# Reading a nanobody interface with Pseudomonas thioredoxin

The starting design is a 125-residue nanobody that sits against a mostly helical face of Pseudomonas thioredoxin, using all three CDR loops. Every structure and binding outcome here is a prediction, with no affinity measurement behind it.

Target sequence: MSEVYDLDTDKLYRELSVPNRILVVYFSAPWCGPCIGMKPIFQKLADAYSQLASFVHVDVAQSPMVAKTLNIHGVPSIAVFREGKLSKLIMGSNSYSELQRMLESELKYLG

Starting nanobody: QVQLQESGGGLVQPGSSLRLSCAASGFTFSEYPMHWVRQAPGKGPEWVSIIFGASGSANYATSVKGRFSISRDNPSKTLYLQMNSLRPEDSAVYYCARLKKGGNYNRYDLDSFYRGQGTQVTVSS

The two are predicted to dock like this:
Amino acid sequence: MSEVYDLDTDKLYRELSVPNRILVVYFSAPWCGPCIGMKPIFQKLADAYSQLASFVHVDVAQSPMVAKTLNIHGVPSIAVFREGKLSKLIMGSNSYSELQRMLESELKYLG
Amino acid sequence: QVQLQESGGGLVQPGSSLRLSCAASGFTFSEYPMHWVRQAPGKGPEWVSIIFGASGSANYATSVKGRFSISRDNPSKTLYLQMNSLRPEDSAVYYCARLKKGGNYNRYDLDSFYRGQGTQVTVSS
């Protein structure tokens, strides 16, 4: 099954604690018009790469403390965490191919 | 509908080379990493190689690293595996593969992949 799911504060610490894992987090809000277009793009990315990384979604209106804890100040944003630490942050709308290239650069160290 | 068709297998002597091909259709080929997986008779599947869709970066199983080279041509929707210095233990059915939705991280179960019917490679003296 696709691994895109909503993340709350209690789940945040569990997700960041998983060793040897790349975690990709998509941040959105209900007031964010560009986020409507980004959701299907993020889902397609998750479907294609779920074997190699974990994918989660954070609605910053529903989980404002997750965004605050991770120091996320705008939506849409995509953050990549490696070993619990922020490795890449992309702010604003992006195409599938742009996100694909970014993710593949983060994954090149898997073996 | 995702379709994958492997070709290029055959019977060869040890030390020989073969180049496998895979024609893909039914999906946007460049948007997905592609894999080669092999299965010898009476054994479980063995992952062989991956190539990324955008960057073209590749990785290999330890058993084939240095001897096999994966490549892709995105415009023609074709995946390749160049196999050099073939050994009897490389004998297997080789599958071109793409991940289905919802696969687990690091899972190499063939049921997690779309694949073709495979192409037989036999290395025998």

Numbering is sequential along each chain, with no antibody scheme applied. CDR1 lies across target K44, A48, Y49, Y96 and Q100. CDR2 gathers around target E104 and meets the hydrophobic side chains of L52 and L107. CDR3 covers target D47 and the loop around Q51, and reaches the target's N-terminus.

## Contacts across the three loops

Round 1 tries E31M+F52I, and the result is a poorer predicted binder than the start. Binder E31 in CDR1 normally forms a salt bridge with target K44, while F52 in CDR2 rests against target E104 and L107. Methionine removes the charge and isoleucine removes the ring, so either could be responsible. The variant cannot be placed reliably on the target, leaving its new contacts unknown.

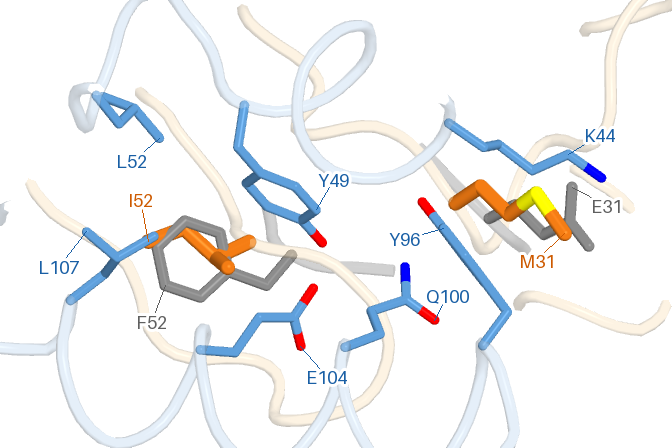
E31M+F52I near target K44, E104 and L107, with old side chains in gray, new ones in orange and target residues in blue. Here and below, any dashes link polar atoms that lie close in one sampled model; some don't hold up in repeat predictions, and the text doesn't count them.

Round 2, Y105I+N106S in CDR3, is predicted to bind more weakly. Binder Y105 lies along target Q51, L52 and A53, and N106 just grazes Q51. Isoleucine may cover that loop less well than a flat ring does, but the changes come together and yield no dependable pose.

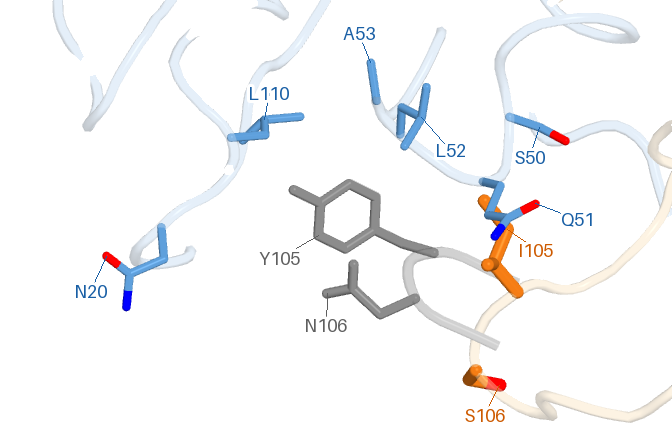
Y105I+N106S laid onto the earlier design's pose, beside target Q51, L52 and A53.

In round 3, E31D+G53P+G103S gives a poorer predicted binder, again without a settled pose. The backbone of binder G53 hydrogen-bonds to target E104, and proline has no amide hydrogen to donate, which makes it a plausible cause. Aspartate keeps the charge at position 31, and G103 only brushes target M1 and S50, though neither change is tested separately.

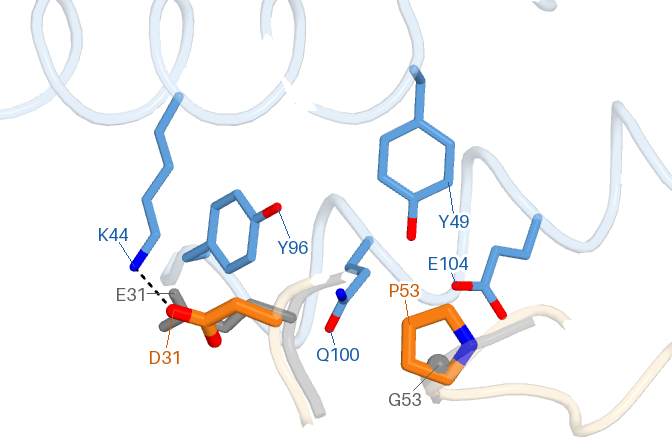
E31D+G53P with target K44, Y96, Q100 and E104.

Round 4 pairs G53V+G102F, and predicted binding weakens. Both glycines work through their backbones, G53 bonding to target E104 and G102 to the main chain of target M1. Added bulk could disturb either loop, but the variant's placement is too uncertain to say which.

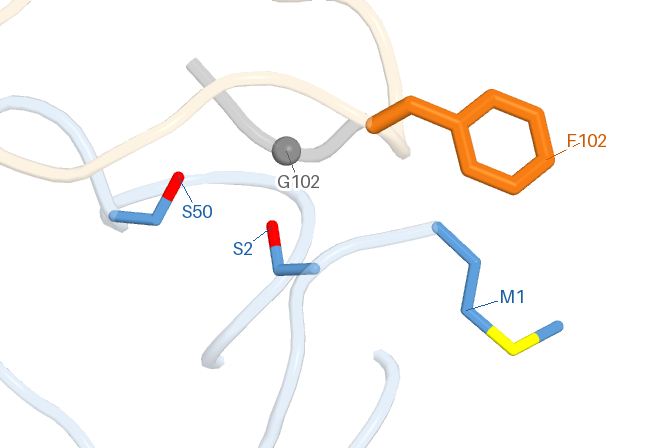
G102F beside target M1, S2 and S50.

N106S alone, in round 5, makes a poorer predicted binder. This CDR3 asparagine has only a glancing contact with target Q51, and the serine variant has no reliable pose, so the contacts do not explain the loss. It does mean that round 2 cannot simply be blamed on Y105I.

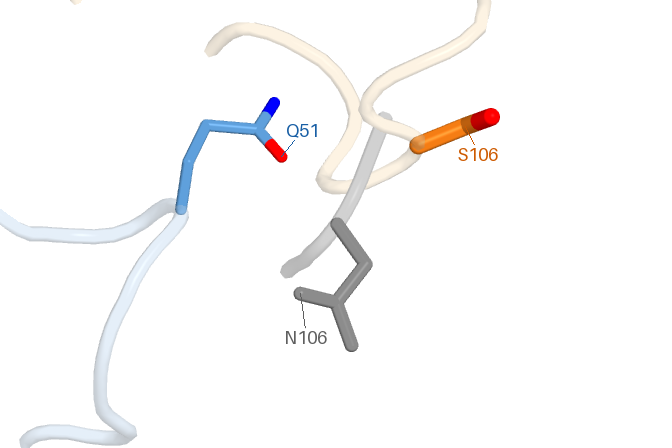
N106S next to target Q51.

With R107K in round 6, the nanobody is expected to bind more weakly. Binder R107 hydrogen-bonds to target Q51 through its backbone, which lysine could also do while keeping the positive charge. Even so, no clear pose emerges. Arginine might help shape CDR3, but the contacts offer no explanation.

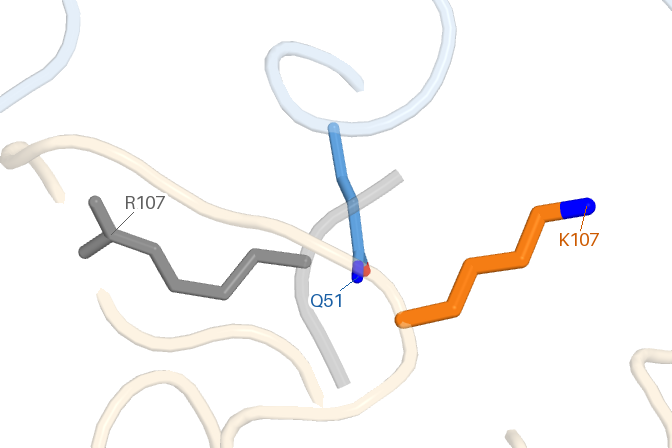
R107K next to target Q51.

Round 7 makes A54S in CDR2, a poorer predicted binder. Binder A54 sits against target Q100 and hydrogen-bonds to E104 through its backbone. An added hydroxyl may crowd that spot or compete for local hydrogen bonds, although there is no trustworthy pose to check this against.

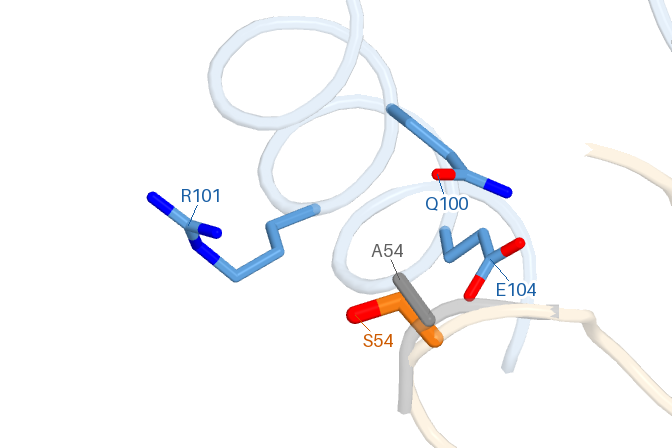
A54S among target Q100, R101 and E104.

Round 8 combines S30H+G103L+R107K and is predicted to bind more weakly. In the running best, the backbones of S30 and R107 bond to target Q100 and Q51 respectively, while G103 skims M1 and S50. The new contacts are unresolved. Since R107K is unfavorable alone, this says little about the other two changes.

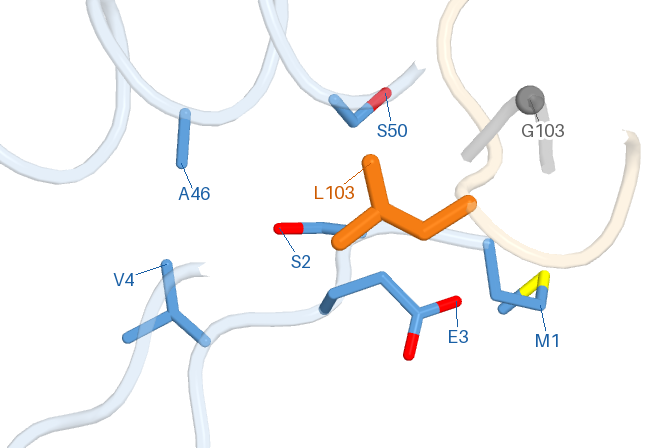
G103L laid onto the earlier design's pose, near target M1, S2, E3 and S50.

F52H+N59Q, in round 9, yields a poorer predicted binder with an uncertain placement. Histidine puts a smaller, more polar ring where binder F52 meets target E104 and L107, whereas N59 only just reaches target L110 and G111. Together with round 1, this suggests that position 52 prefers a large nonpolar ring, though neither round isolates it.

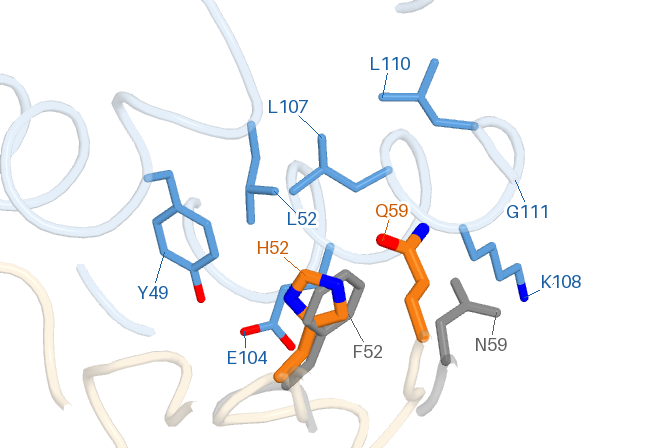
F52H+N59Q with target E104, L107, L110 and G111.

Round 10 tests G53D, which is predicted to bind more weakly, so the start remains the running best. The change puts a carboxylate where the binder backbone bonds to target E104. Repulsion between the two acids is a reasonable inference, but no firm pose confirms it.

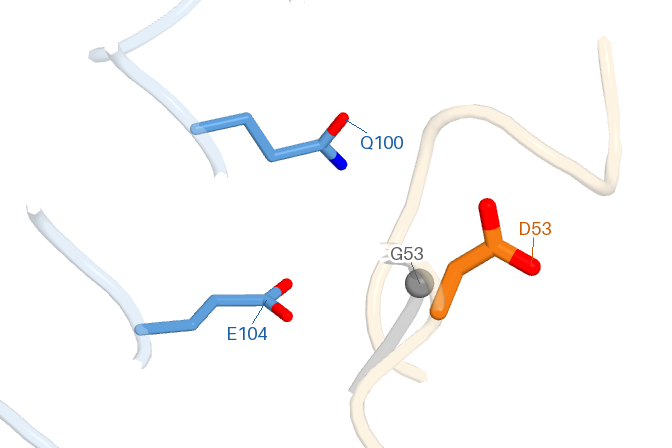
G53D beside target Q100 and E104.

## The target's S50 loop and neighboring helices

Round 11 brings H35Y+L99Q+G103R, a much better predicted binder that becomes the running best. Binder L99 in CDR3 simply leans on target Q51. Q99 lies against both S50 and Q51, and hydrogen-bonds to the S50 side chain and the backbones of target D47, S50 and Q51. Glutamine's amide can both donate and accept, which suits the exposed polar groups where a helix gives way to a loop.

The other new side chains make only light contact, Y35 with target Q51 and L52, and R103 with S50 and Q51. Elsewhere, binder F113 gains contact with target Q51, and binder K101 loses its salt bridge to target D47. Q99 shows the clearest new chemistry, but the gain belongs to the three changes together, and all carry forward.

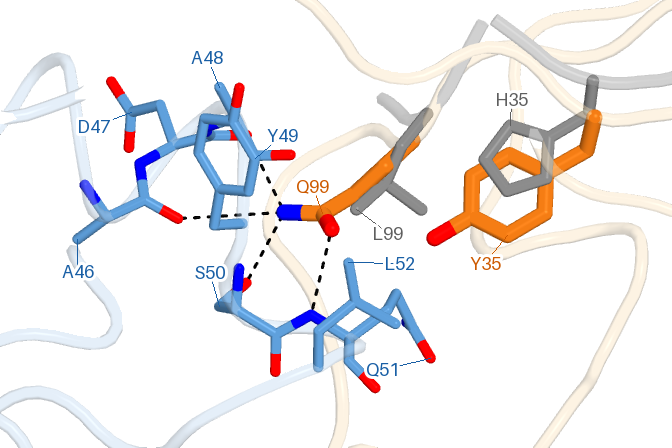
L99Q+H35Y with target D47, S50, Q51 and L52.

In round 12, G53T+K101T is predicted to bind far more weakly than this new running best. Threonine adds a beta-branched side chain where binder G53 bonds to target E104, and shortens K101, which now rests on target M1. Branching at 53 may be hard to fit, as with valine, but the variant has no reliable pose and either change could contribute.

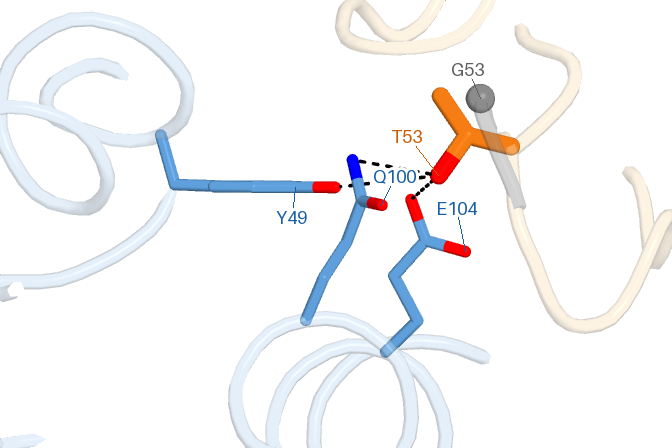
G53T near target Y49, Q100 and E104.

Round 13, P33V in CDR1, gives a much poorer predicted binder. Binder P33 nestles against target A48 and Y49, while the valine variant cannot be placed with confidence. Valine is also small and nonpolar, so proline's ring shape or its restraint on the backbone probably matters.

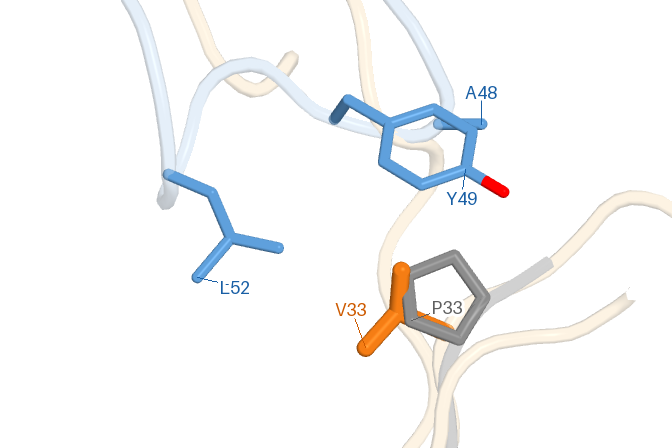
P33V laid onto the earlier design's pose, with target A48, Y49 and L52.

G102P in round 14 leaves predicted binding about the same and is not kept. The glycine's backbone hydrogen bond, now to target S50, gives way to proline contacts with D47 and S50, and binder N59 settles against target G111. The added packing may offset the lost bond.

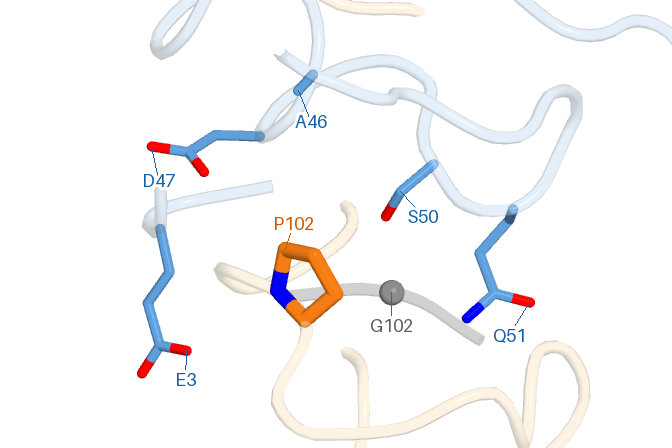
G102P beside target D47, S50 and Q51.

## The E104 helix and the target's N-terminal edge

Round 15 introduces S55T in CDR2, which is predicted to bind more tightly and joins the running best. Like serine, threonine hydrogen-bonds to target E104 through both backbone and side chain. It also presses against target R101 and E104. The likely benefit is that its extra methyl group adds surface contact while the hydroxyl keeps its job.

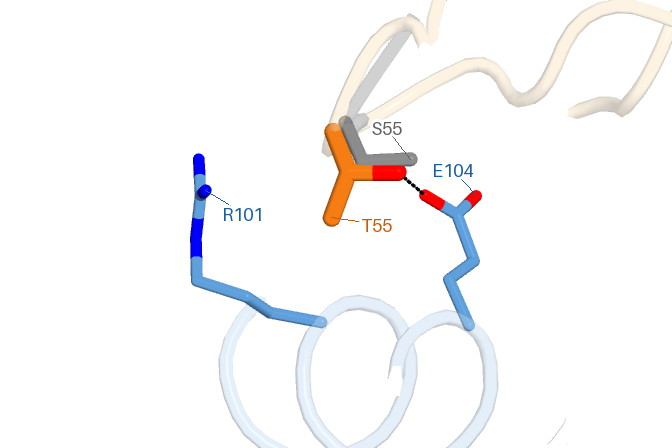
S55T with target R101 and E104.

Round 16 tries T55R+G102Y+Y105R, and the result is a far poorer predicted binder. R55 reaches the backbone of target R101 and keeps its own backbone bond to E104, but the side-chain bond to E104 is gone. In CDR3, Y102 trades a backbone bond to target S2 for contact with S2 and S50, and position 105 shifts from target S50 and Q51 to Y5. Binder F52 also loses target K108, and N59 loses a bond to the backbone of target L110. The new contacts apparently fail to repay these losses.

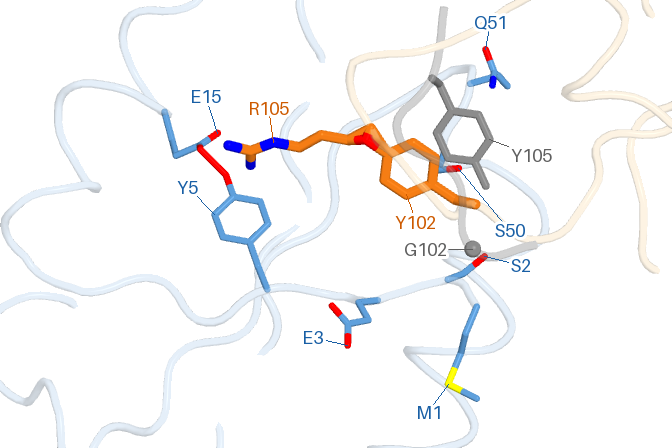
G102Y+Y105R near target S2, Y5, S50 and Q51.

With Y105F in round 17, predicted binding is essentially unchanged, and the running best keeps tyrosine. By this stage binder Y105 only skims target S50 and Q51, and phenylalanine sits more firmly on Q51. Binder E31 gains packing with target K44, while F52 loses it with K108. The hydroxyl seems to add little in this setting.

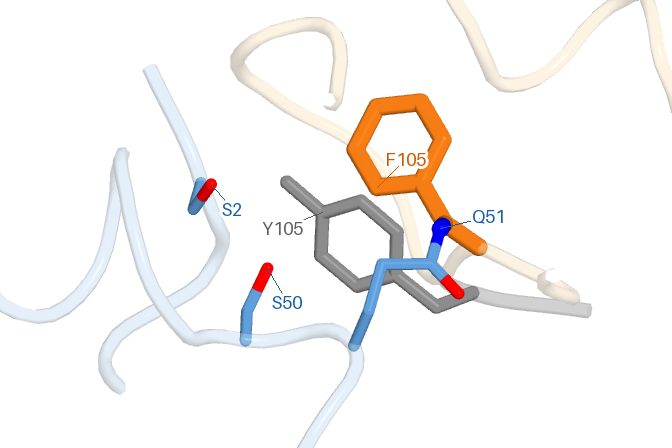
Y105F beside target S2, S50 and Q51.

Round 18, T55G+G56D+G102P, is predicted to bind much more weakly. Binder T55 gives up its hold on target R101 and E104, position 56 loses its faint contact with E104, and A54 comes away from target Q100. P102 meets target E3 and D47 in place of the bond to S2. Since G102P is neutral in round 14, the CDR2 changes are the likelier cause: they remove a hydrogen-bond partner of E104 and put another acid nearby.

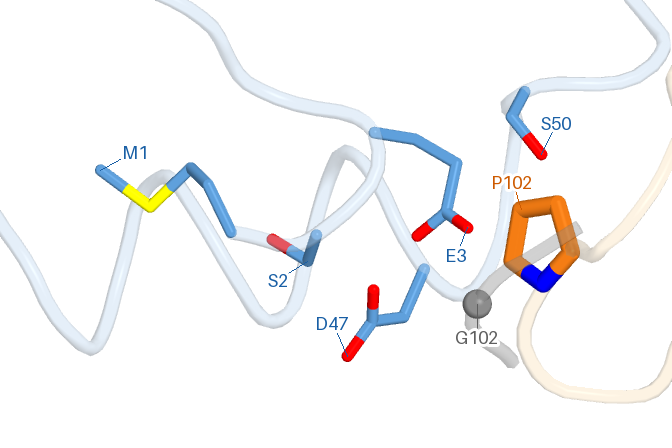
G102P with target S2, E3 and D47.

## CDR1 and CDR2 between K44 and E104

Round 19 makes E31D+G53S, a better predicted binder, and both changes are kept. Binder D31 retains the salt bridge to target K44, the contact with Y96 and the backbone bonds to Y96 and Q100, and now also fits against K44. S53 preserves the backbone bond to target E104, perhaps because serine is small, neutral and unbranched.

Farther away, binder R103 gains contact with target E3 and Y105 with target R21, while N59 loses its bond to target L110. The gain may therefore involve a small resettling of the interface, and neither change can claim it alone. E31D also appears in round 3, which suggests that its companions are the trouble there.

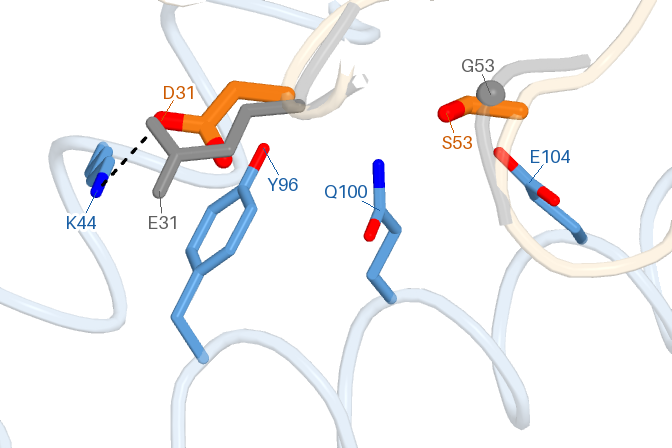
E31D+G53S with target K44, Y96, Q100 and E104.

## The interface as a whole

The overall best carries E31D+H35Y+G53S+S55T+L99Q+G103R. It is a far better predicted binder than the start, with moderate confidence in the modelled interface.

Final nanobody: QVQLQESGGGLVQPGSSLRLSCAASGFTFSDYPMYWVRQAPGKGPEWVSIIFSATGSANYATSVKGRFSISRDNPSKTLYLQMNSLRPEDSAVYYCARQKKGRNYNRYDLDSFYRGQGTQVTVSS

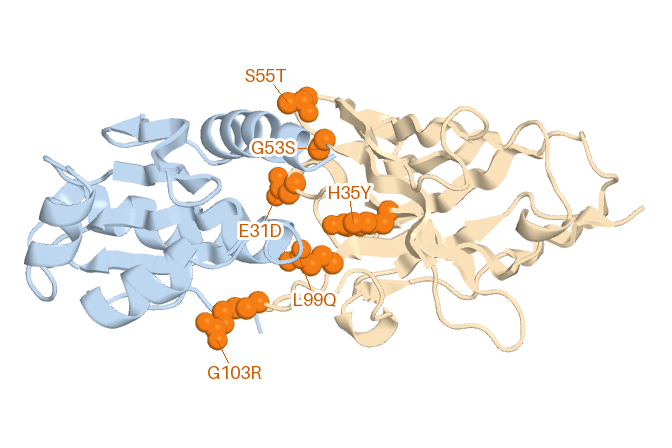
The whole final complex, with the target in pale blue, the binder in pale orange and side chains that differ from the start as orange spheres.

The predictions favor a compact CDR2 whose backbone at positions 53 to 55 hydrogen-bonds to target E104. That means glycine or serine at 53, alanine at 54 and threonine at 55, with F52 covering target L52 and L107 alongside. In CDR1, they favor an acid at 31 facing target K44 and proline at 33 against A48 and Y49. In CDR3, they favor glutamine at 99, tested only together with Y35 and R103, to meet the polar backbone around target S50.

There is some freedom for proline at binder position 102 or phenylalanine at 105. The predictions argue against acidic, beta-branched or proline residues at 53, losing the hydroxyl at 55, and replacing F52, although much of that evidence comes from combined changes. They also disfavor P33V, A54S, N106S and R107K, each of which looks mild but weakens predicted binding on its own.